A tryptophan sits on a strand of the target, a DUF5655 domain-containing protein, offering its broad ring to a site that mixes greasy and charged side chains. Our binder is a 118-residue nanobody. Nothing here has been tested at the bench: structures and binding effects alike are computed predictions.

Target: METGRTPEEFFTGHPFALAVFERVLEISRGAAPVAVRVSTSQVALRVRHGFASVWLPGQYLRHPDAEVVVSIALGRHVDSPRFKEVVHPSSKHWIHHLEVRALADLDDEVAGWLREAAERAG

Starting binder: EVQLVESGGGLVQAGGSLRLSCAASGFIFRYEFYGWYRQAPGKQRVVVASIFGDGNTKYPDSVKGRFTISRDNAKNTVYLQMNSLKPEDTAVYYCAKGDFGILDDIHWGQGTQVTVSS

The predicted pose of the binder on its target:
């Protein structure tokens, strides 16, 4: 459910996660006119439809493995050990969950995936 | 392709119990969840139980203490045990499978009717 919260409000108490979101948005806006939608569960990045999100596993899991996850929707399965999980909820979408532990994790390879996802969503 | 099939609904007297089953494919990934939702006539579909990849569960106050979600991985089945049923629990109950980080990709079953008579 979309809320009236800002990303800063969503990430209250999580300055690292906010920084991750800001870097993801910057990278994605290099490729497309990205809008931001904050829901109870995530901060989503959208063009015509959602293509990525930044969220906090600790909202749901008792013992999360990472503070923040970046999820990237692509039209293909990217076989990379960097993804904690890749799920295939529909015939056309693969959702790749990237656990982010440092801003350096958002490197050129990740930027490439985000730009591909953003362009696919336009 | 995800397929979810609910069963176990029916008519029950107030104070009674029912156990709903949802036959599901695969197992819960860490960043996926299963849930039970319900929809009363003329109302929106709302969540009544969630089970997450690490086994954590959540319930709204309206059913907390009366409803229990569980999963049997050997049978690929998610259950909702409903106790102390009230007429206000009357609804179509849906099994759902979702993924954190994707709002639009909740997969729904066809639903099973639960009717609680007074």
């Amino acid at each position: 459910m979309e809320t009236g919260r800002t990303p800063e409000e969503f990430f209250t108490g999580h300055p690292f996660a906010l920084a991750v979101f800001e870097r993801v948005l910057e990278i994605s806006r290099g490729a497309a006119p990205v809008a931001v939608r904050v829901s109870t569960s995530q901060v989503a990045l959208r063009v015509r439809h959602g293509f990525a999100s930044v969220w906090l596993p600790g909202q749901y899991l008792r013992h999360p493995d990472a503070e923040v996850v970046v999820s990237i929707a692509l039209g293909r399965h990217v076989d990379s050990p960097r993804f904690k999980e890749v799920v295939h909820p529909s015939s056309k979408h693969w959702i790749h969950h990237l656990e982010v532990r440092a801003l350096a994790d958002l490197d050129d390879e990740v930027a490439g995936w985000l730009r591909e996802a953003a362009e696919r969503a336009g | 392709e995800v397929q979810l099939v609910e069963s176990g609904g029916g008519l029950v007297q107030a104070g009674g119990s029912l156990r709903l089953s949802c036959a599901a494919s695969g197992f819960i990934f860490r960043y996926e969840f299963y849930g039970w939702y319900r929809q009363a006539p003329g109302k929106q579909r709302v969540v009544v139980a969630s089970i997450f990849g690490d086994g954590n569960t959540k319930y709204p106050d309206s059913v907390k203490g009366r409803f229990t979600i569980s999963r049997d991985n050997a049978k690929n089945t998610v259950y909702l045990q409903m106790n102390s049923l009230k007429p206000e629990d009357t609804a179509v109950y849906y099994c759902a499978k979702g993924d954190f980080g994707i709002l639009d990709d909740i997969h729904w079953g066809q639903g099973t009717q639960v009717t609680v008579s007074s």

Numbering runs sequentially along each chain, without an antibody scheme. Every substitution is made in the parent, the best binder so far.

## Round 1

In the binder's CDR1 loop, Y31 nestles among target residues including W55, L61 and H97 and hydrogen-bonds to E99, while E32 touches target V87. If we swap Y to F at position 31 and E to P at position 32, does the binder hold on any differently?

Result: Yes, it is predicted to lose hold badly, with no reliable bound structure. The missing hydroxyl or proline's rigid backbone could be responsible.

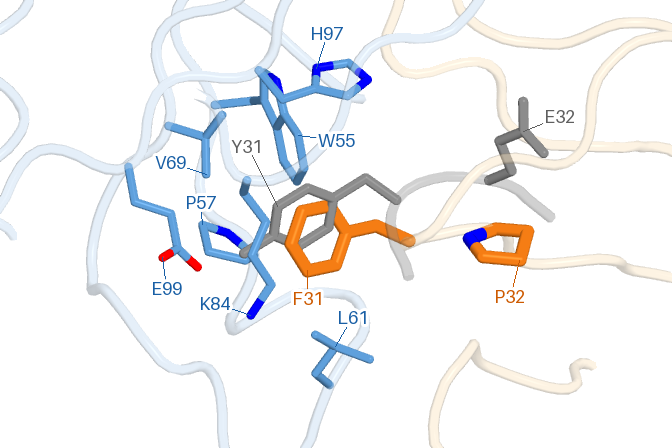
Y to F at position 31 and E to P at position 32, with old side chains gray, new ones orange and target residues, including W55 and E99, blue. Only one of the repeated predictions is pictured each time, with dashes for its possible hydrogen bonds; the discussion ignores those that don't recur across predictions.

## Round 2

In CDR2, D54 touches target L61 and hydrogen-bonds to the backbone of R62. What does D to Y at position 54 do to affinity?

Result: It sharply lowers predicted affinity, leaving the binder's placement uncertain. A bulky ring probably cannot reproduce aspartate's short backbone bond.

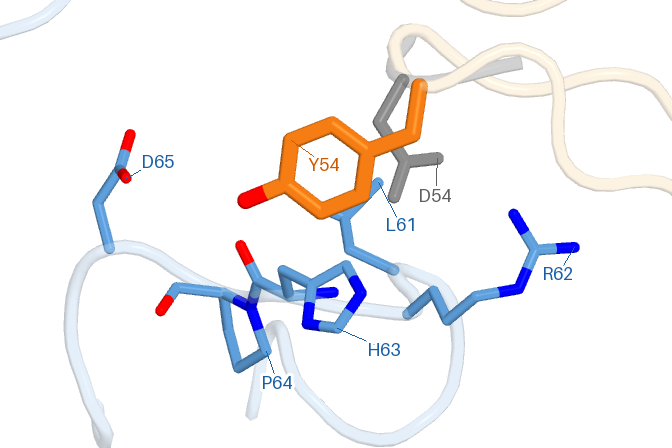
D to Y at position 54, overlaid on the parent's pose near target L61 and R62.

## Round 3

Binder F29 rests on target E85 and V87, and Y31 occupies the pocket beside target W55. True or false: F to W at position 29 with Y to R at position 31 would outperform the parent?

Result: False, it is predicted to fall far short. No dependable complex emerges, so contacts cannot tell us which substitution hurts.

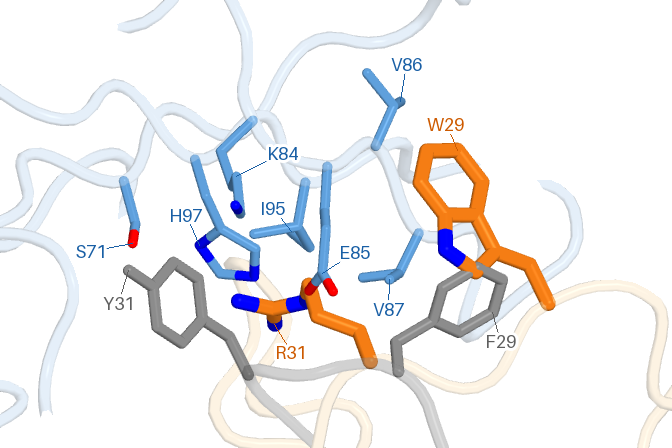
F to W at position 29 and Y to R at position 31, overlaid on the parent's pose near target E85 and H97.

## Round 4

In CDR3, F100 lies against target W55 and Y60. If F to L at position 100 were the only difference, would binding remain the same?

Result: No, predicted binding increases, and this variant becomes the parent. Leucine keeps both partners, perhaps fitting their rings more comfortably.

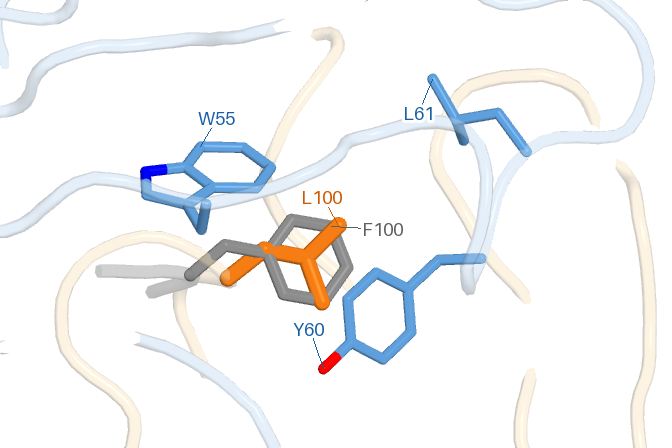
F to L at position 100, beside target W55 and Y60.

## Round 5

Binder D54 now bonds to the target backbone at R62 and H63. Does the variant with D to F at position 54 bind less well than the parent?

Result: Yes, far less well in the prediction, which cannot place it reliably. Phenylalanine's side chain cannot make those bonds and, like tyrosine's, may be too large.

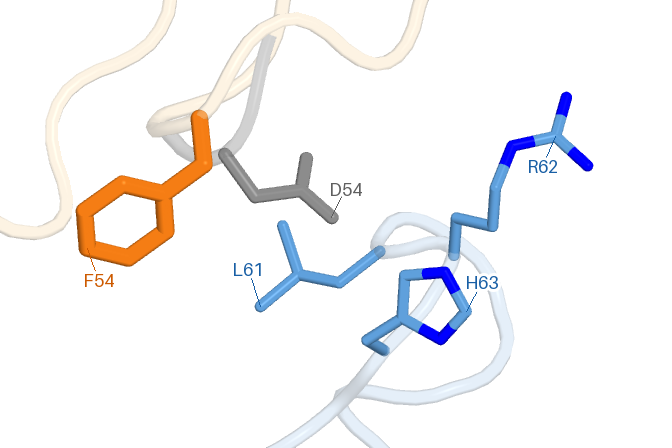
D to F at position 54, overlaid on the parent's pose near target R62 and H63.

## Round 6

Binder R30 forms a salt bridge with target D65 and hydrogen bonds with H63 and E85; the backbone of G101 bonds to target S53. If we swap R to P at position 30 and G to A at position 101, does the grip change?

Result: Yes, the modelled grip weakens. Those polar links vanish, leaving proline against target K84 and alanine against W55. Either substitution could be at fault.

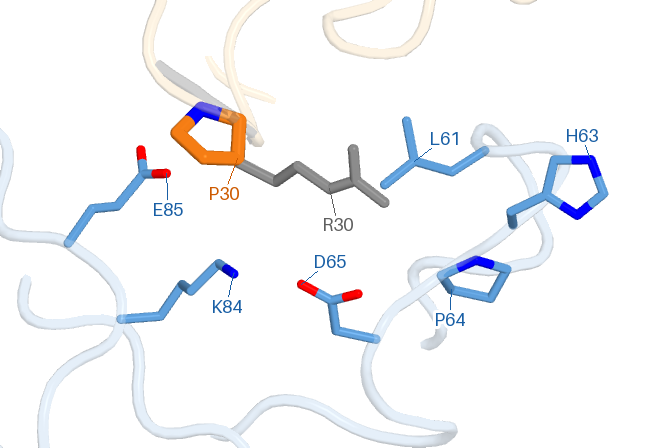
R to P at position 30, near target D65 and K84.

## Round 7

In CDR2, F52 leans on target Y60 and L61. What does F to Y at position 52 do to affinity?

Result: Nothing meaningful; predicted affinity holds steady and the parent stays. The ring still meets target Y60, which may be what matters.

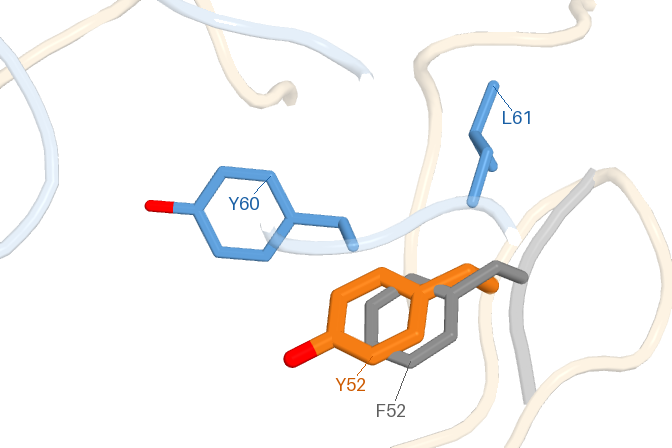
F to Y at position 52, beside target Y60 and L61.

## Round 8

Binder G101 meets target S53 through its backbone. True or false: G to N at position 101 would outperform the parent?

Result: False, it is expected to underperform. Asparagine bonds to target Q42 and S53 and touches W55 and H97, so contacts do not explain the loss. The loop may need glycine's flexibility.

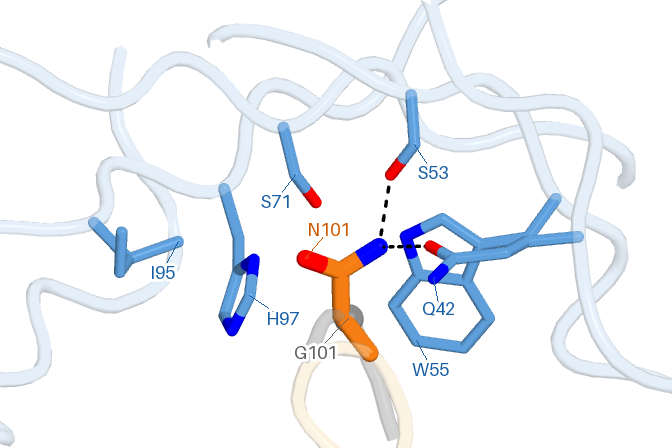
G to N at position 101, among target Q42, S53 and W55.

## Round 9

In CDR3, D105 only grazes target P89. If D to M at position 105 were the only difference, would binding remain the same?

Result: Yes, computed binding is about the same, and aspartate stays. Methionine settles against target P89 without evident benefit.

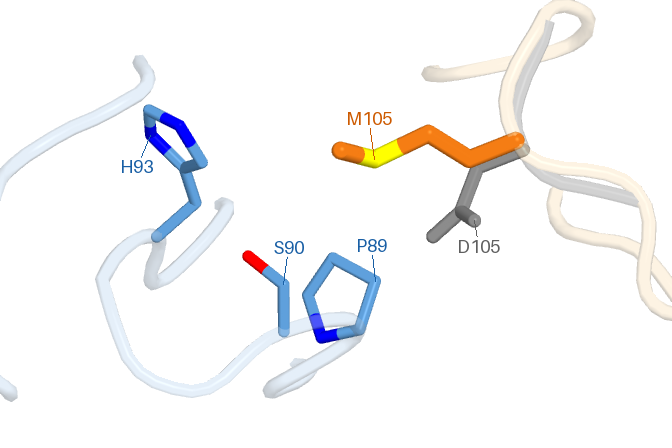
D to M at position 105, near target P89.

## Round 10

Binder F29 lays its ring on target E85 and V87. Does the variant with F to S at position 29 bind less well?

Result: No, it is predicted to bind better and becomes the parent. Serine hydrogen-bonds to target E85, whose carboxylate probably prefers a hydroxyl to a greasy ring.

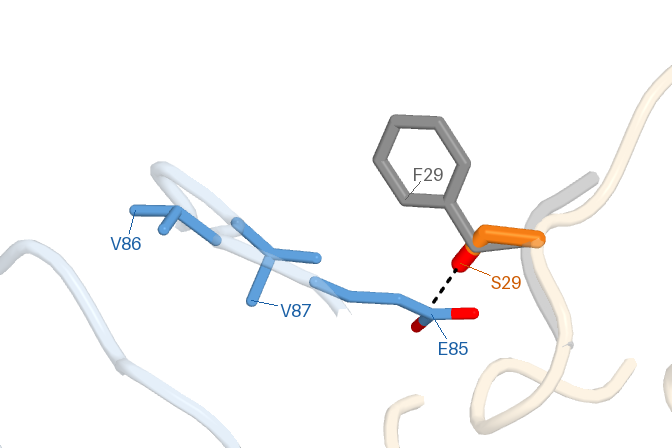
F to S at position 29, beside target E85 and V87.

## Round 11

Binder Y31 spans target W55, L61 and V69 and reaches E99. If we swap Y to D at position 31, does the binder hold on differently?

Result: Yes, its predicted hold is far weaker. Aspartate gains a salt bridge to target K84 but sits near negatively charged E85 and loses most pocket contacts. It seems too short and too polar.

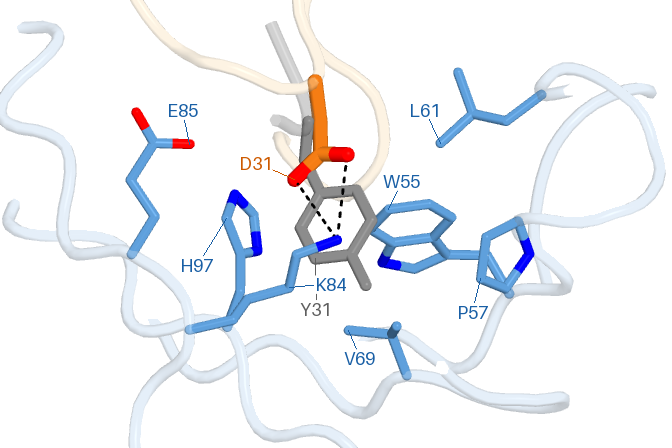
Y to D at position 31, among target W55, K84 and E85.

## Round 12

In CDR2, N56 bonds to the backbone of target Y60 and touches R62. What does N to L at position 56 do to affinity?

Result: It greatly lowers computed affinity. Leucine touches both residues but loses the hydrogen bond, suggesting that the amide matters more than bulk.

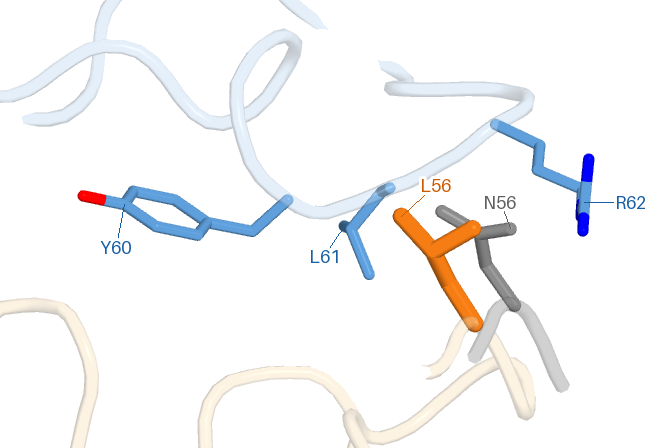
N to L at position 56, beside target Y60 and R62.

## Round 13

Binder S29 bonds to target E85, and D105 now rests on target P89. True or false: S to K at position 29 with D to M at position 105 would outperform the parent?

Result: False, they roughly tie in the prediction, and neither substitution is kept. Lysine lies along target E85 and bonds to the backbone of V86, perhaps replacing serine's link. Methionine touches target P89 and H93.

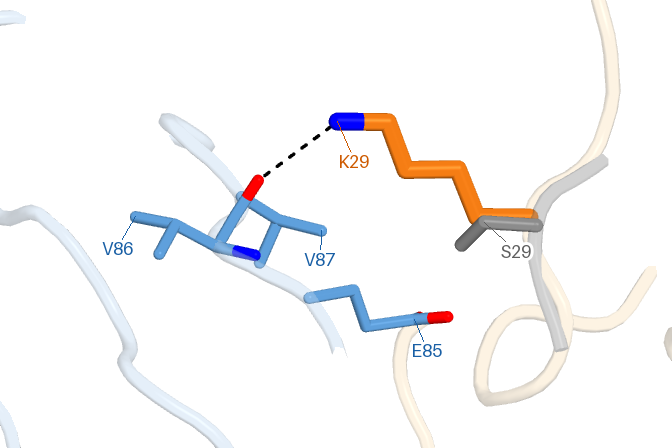
S to K at position 29, beside target E85 and V86.

## Round 14

Binder Y31 fills its pocket and bonds to target E99. If Y to Q at position 31 were the only difference, would binding remain the same?

Result: No, predicted binding falls steeply. Glutamine touches target W55 and H97 and bonds to E85, but the E99 link disappears and the binder shifts. The ring probably helps seat the loop.

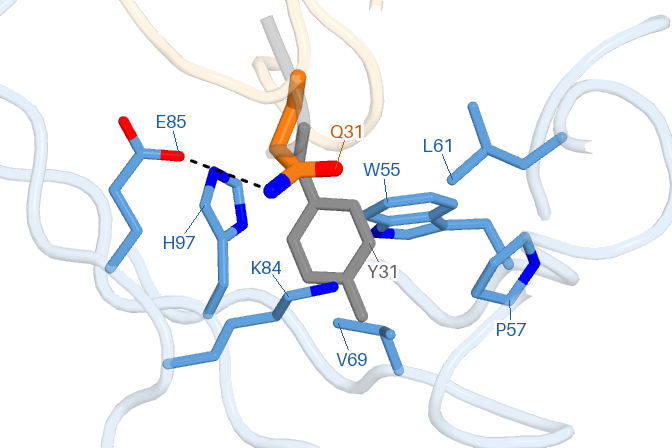
Y to Q at position 31, among target W55, E85 and H97.

## Round 15

Binder F52 and L100 both contact target Y60, and L100 also meets target W55. With F to L at position 52 and L to F at position 100, does the variant bind less well?

Result: Yes, far less well, as modelled. Both keep those partners, but binder Y31 loses its backbone bond to target E85. Undoing round 4 probably contributes; the share of position 52 is unknown.

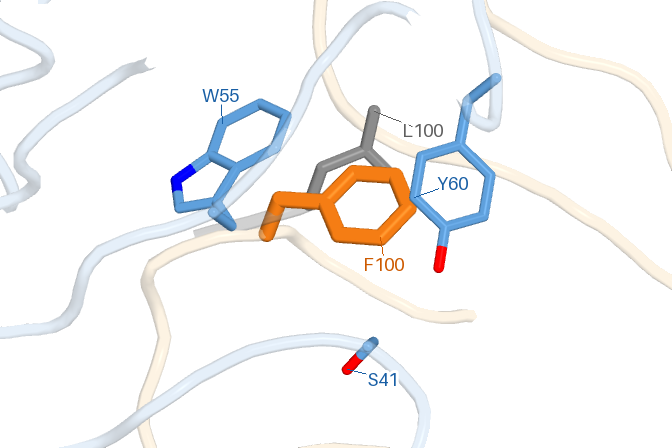
L to F at position 100, among target S41, W55 and Y60.

## Round 16

In CDR3, L103 touches target Q42. If we swap L to N at position 103, does the grip change?

Result: Not really; the predicted grip is much as before, and leucine stays. A new hydrogen bond to target S41 may offset the lost packing.

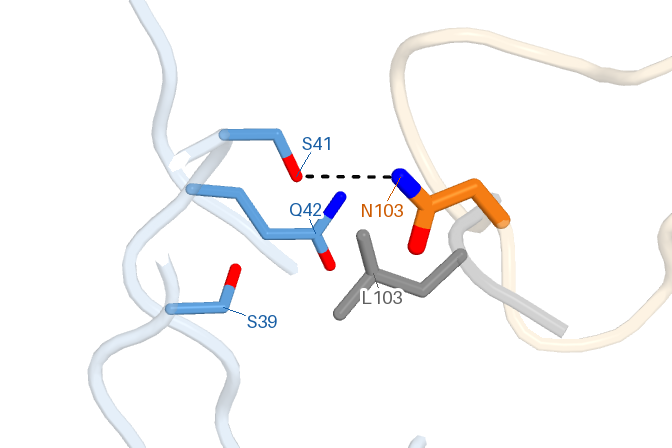
L to N at position 103, near target S41 and Q42.

## Round 17

Binder R30 pairs with target D65, and G101 bonds to target S53. What do R to Y at position 30 and G to A at position 101 do to affinity?

Result: They lower predicted affinity. Tyrosine touches target D65 without a salt bridge, while alanine's backbone bonds to target Q42 instead of S53. As in round 6, we cannot separate the two effects.

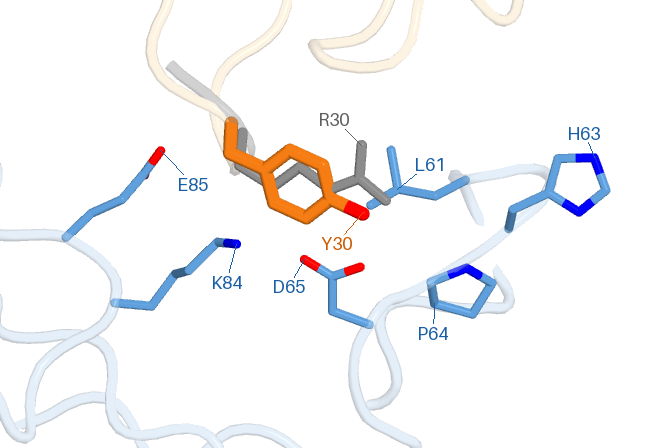
R to Y at position 30, near target L61 and D65.

## Round 18

Binder Y31 bonds to target E85 and E99, while L103 meets target Q42. True or false: Y to W at position 31 with L to Q at position 103 would outperform the parent?

Result: False, it is expected to underperform severely. Tryptophan keeps most of the packing but neither hydrogen bond. Glutamine bonds to target S41, as the tolerated asparagine does, making tryptophan the likelier cause.

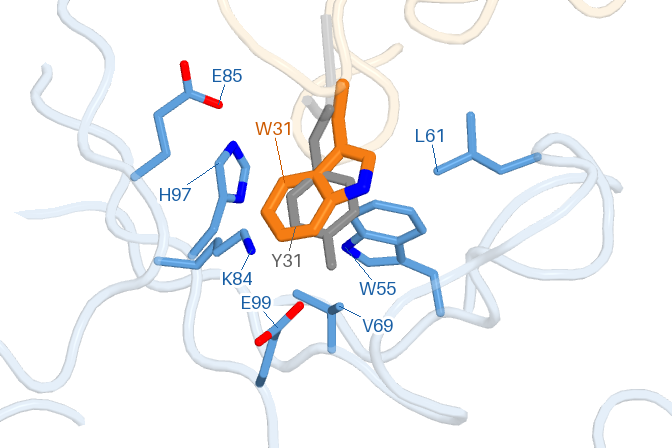
Y to W at position 31, among target W55, E85 and E99.

## Round 19

In CDR3, D99 bonds to target H97, and I102 rests on target I95. If D to N at position 99 and I to G at position 102 were the only differences, would binding remain the same?

Result: No, predicted binding increases, and both are kept. Asparagine merely brushes target V87 and P89, glycine's backbone bonds to target Q42, and binder L103 reaches target G50 and F51. The loop may settle more easily, though neither substitution can claim the credit alone.

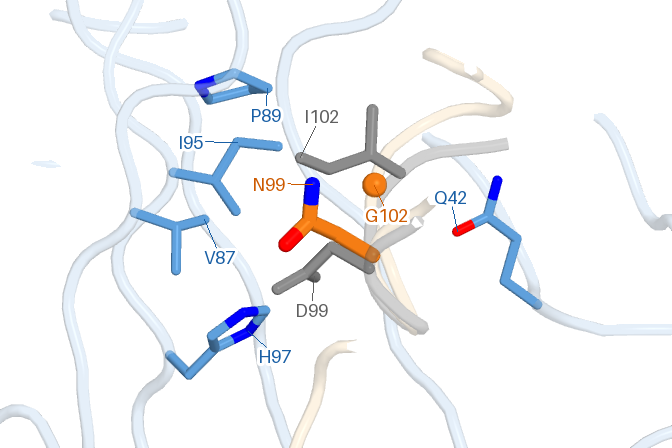
D to N at position 99 and I to G at position 102, near target Q42, I95 and H97.

## What does this target want?

The best design comes from round 19, carries S29, N99, L100 and G102, and is predicted to bind far better than the start.

Final binder: EVQLVESGGGLVQAGGSLRLSCAASGFISRYEFYGWYRQAPGKQRVVVASIFGDGNTKYPDSVKGRFTISRDNAKNTVYLQMNSLKPEDTAVYYCAKGNLGGLDDIHWGQGTQVTVSS

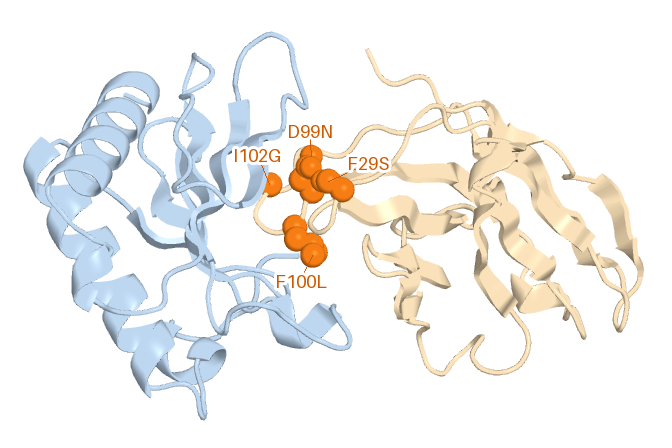
The final complex, with the target pale blue, the binder pale orange and side chains that differ from the start as orange spheres.

The predictions favor tyrosine at binder position 31, with its ring against target W55 and its hydroxyl at E99. They also favor short polar side chains in the binder: S29 for target E85, and D54 and N56 for the backbone around target Y60 to R62. Binder R30 is probably worth keeping opposite target D65, although it is never changed alone.

In CDR3, they favor leucine at 100, glycine at 101, and N99 paired with G102. Binder positions 103 and 105 tolerate some change, and 52 accepts phenylalanine or tyrosine. They argue against replacing Y31, putting an aromatic ring at 54, trading the amide at 56 for leucine, or adding a side chain at 101.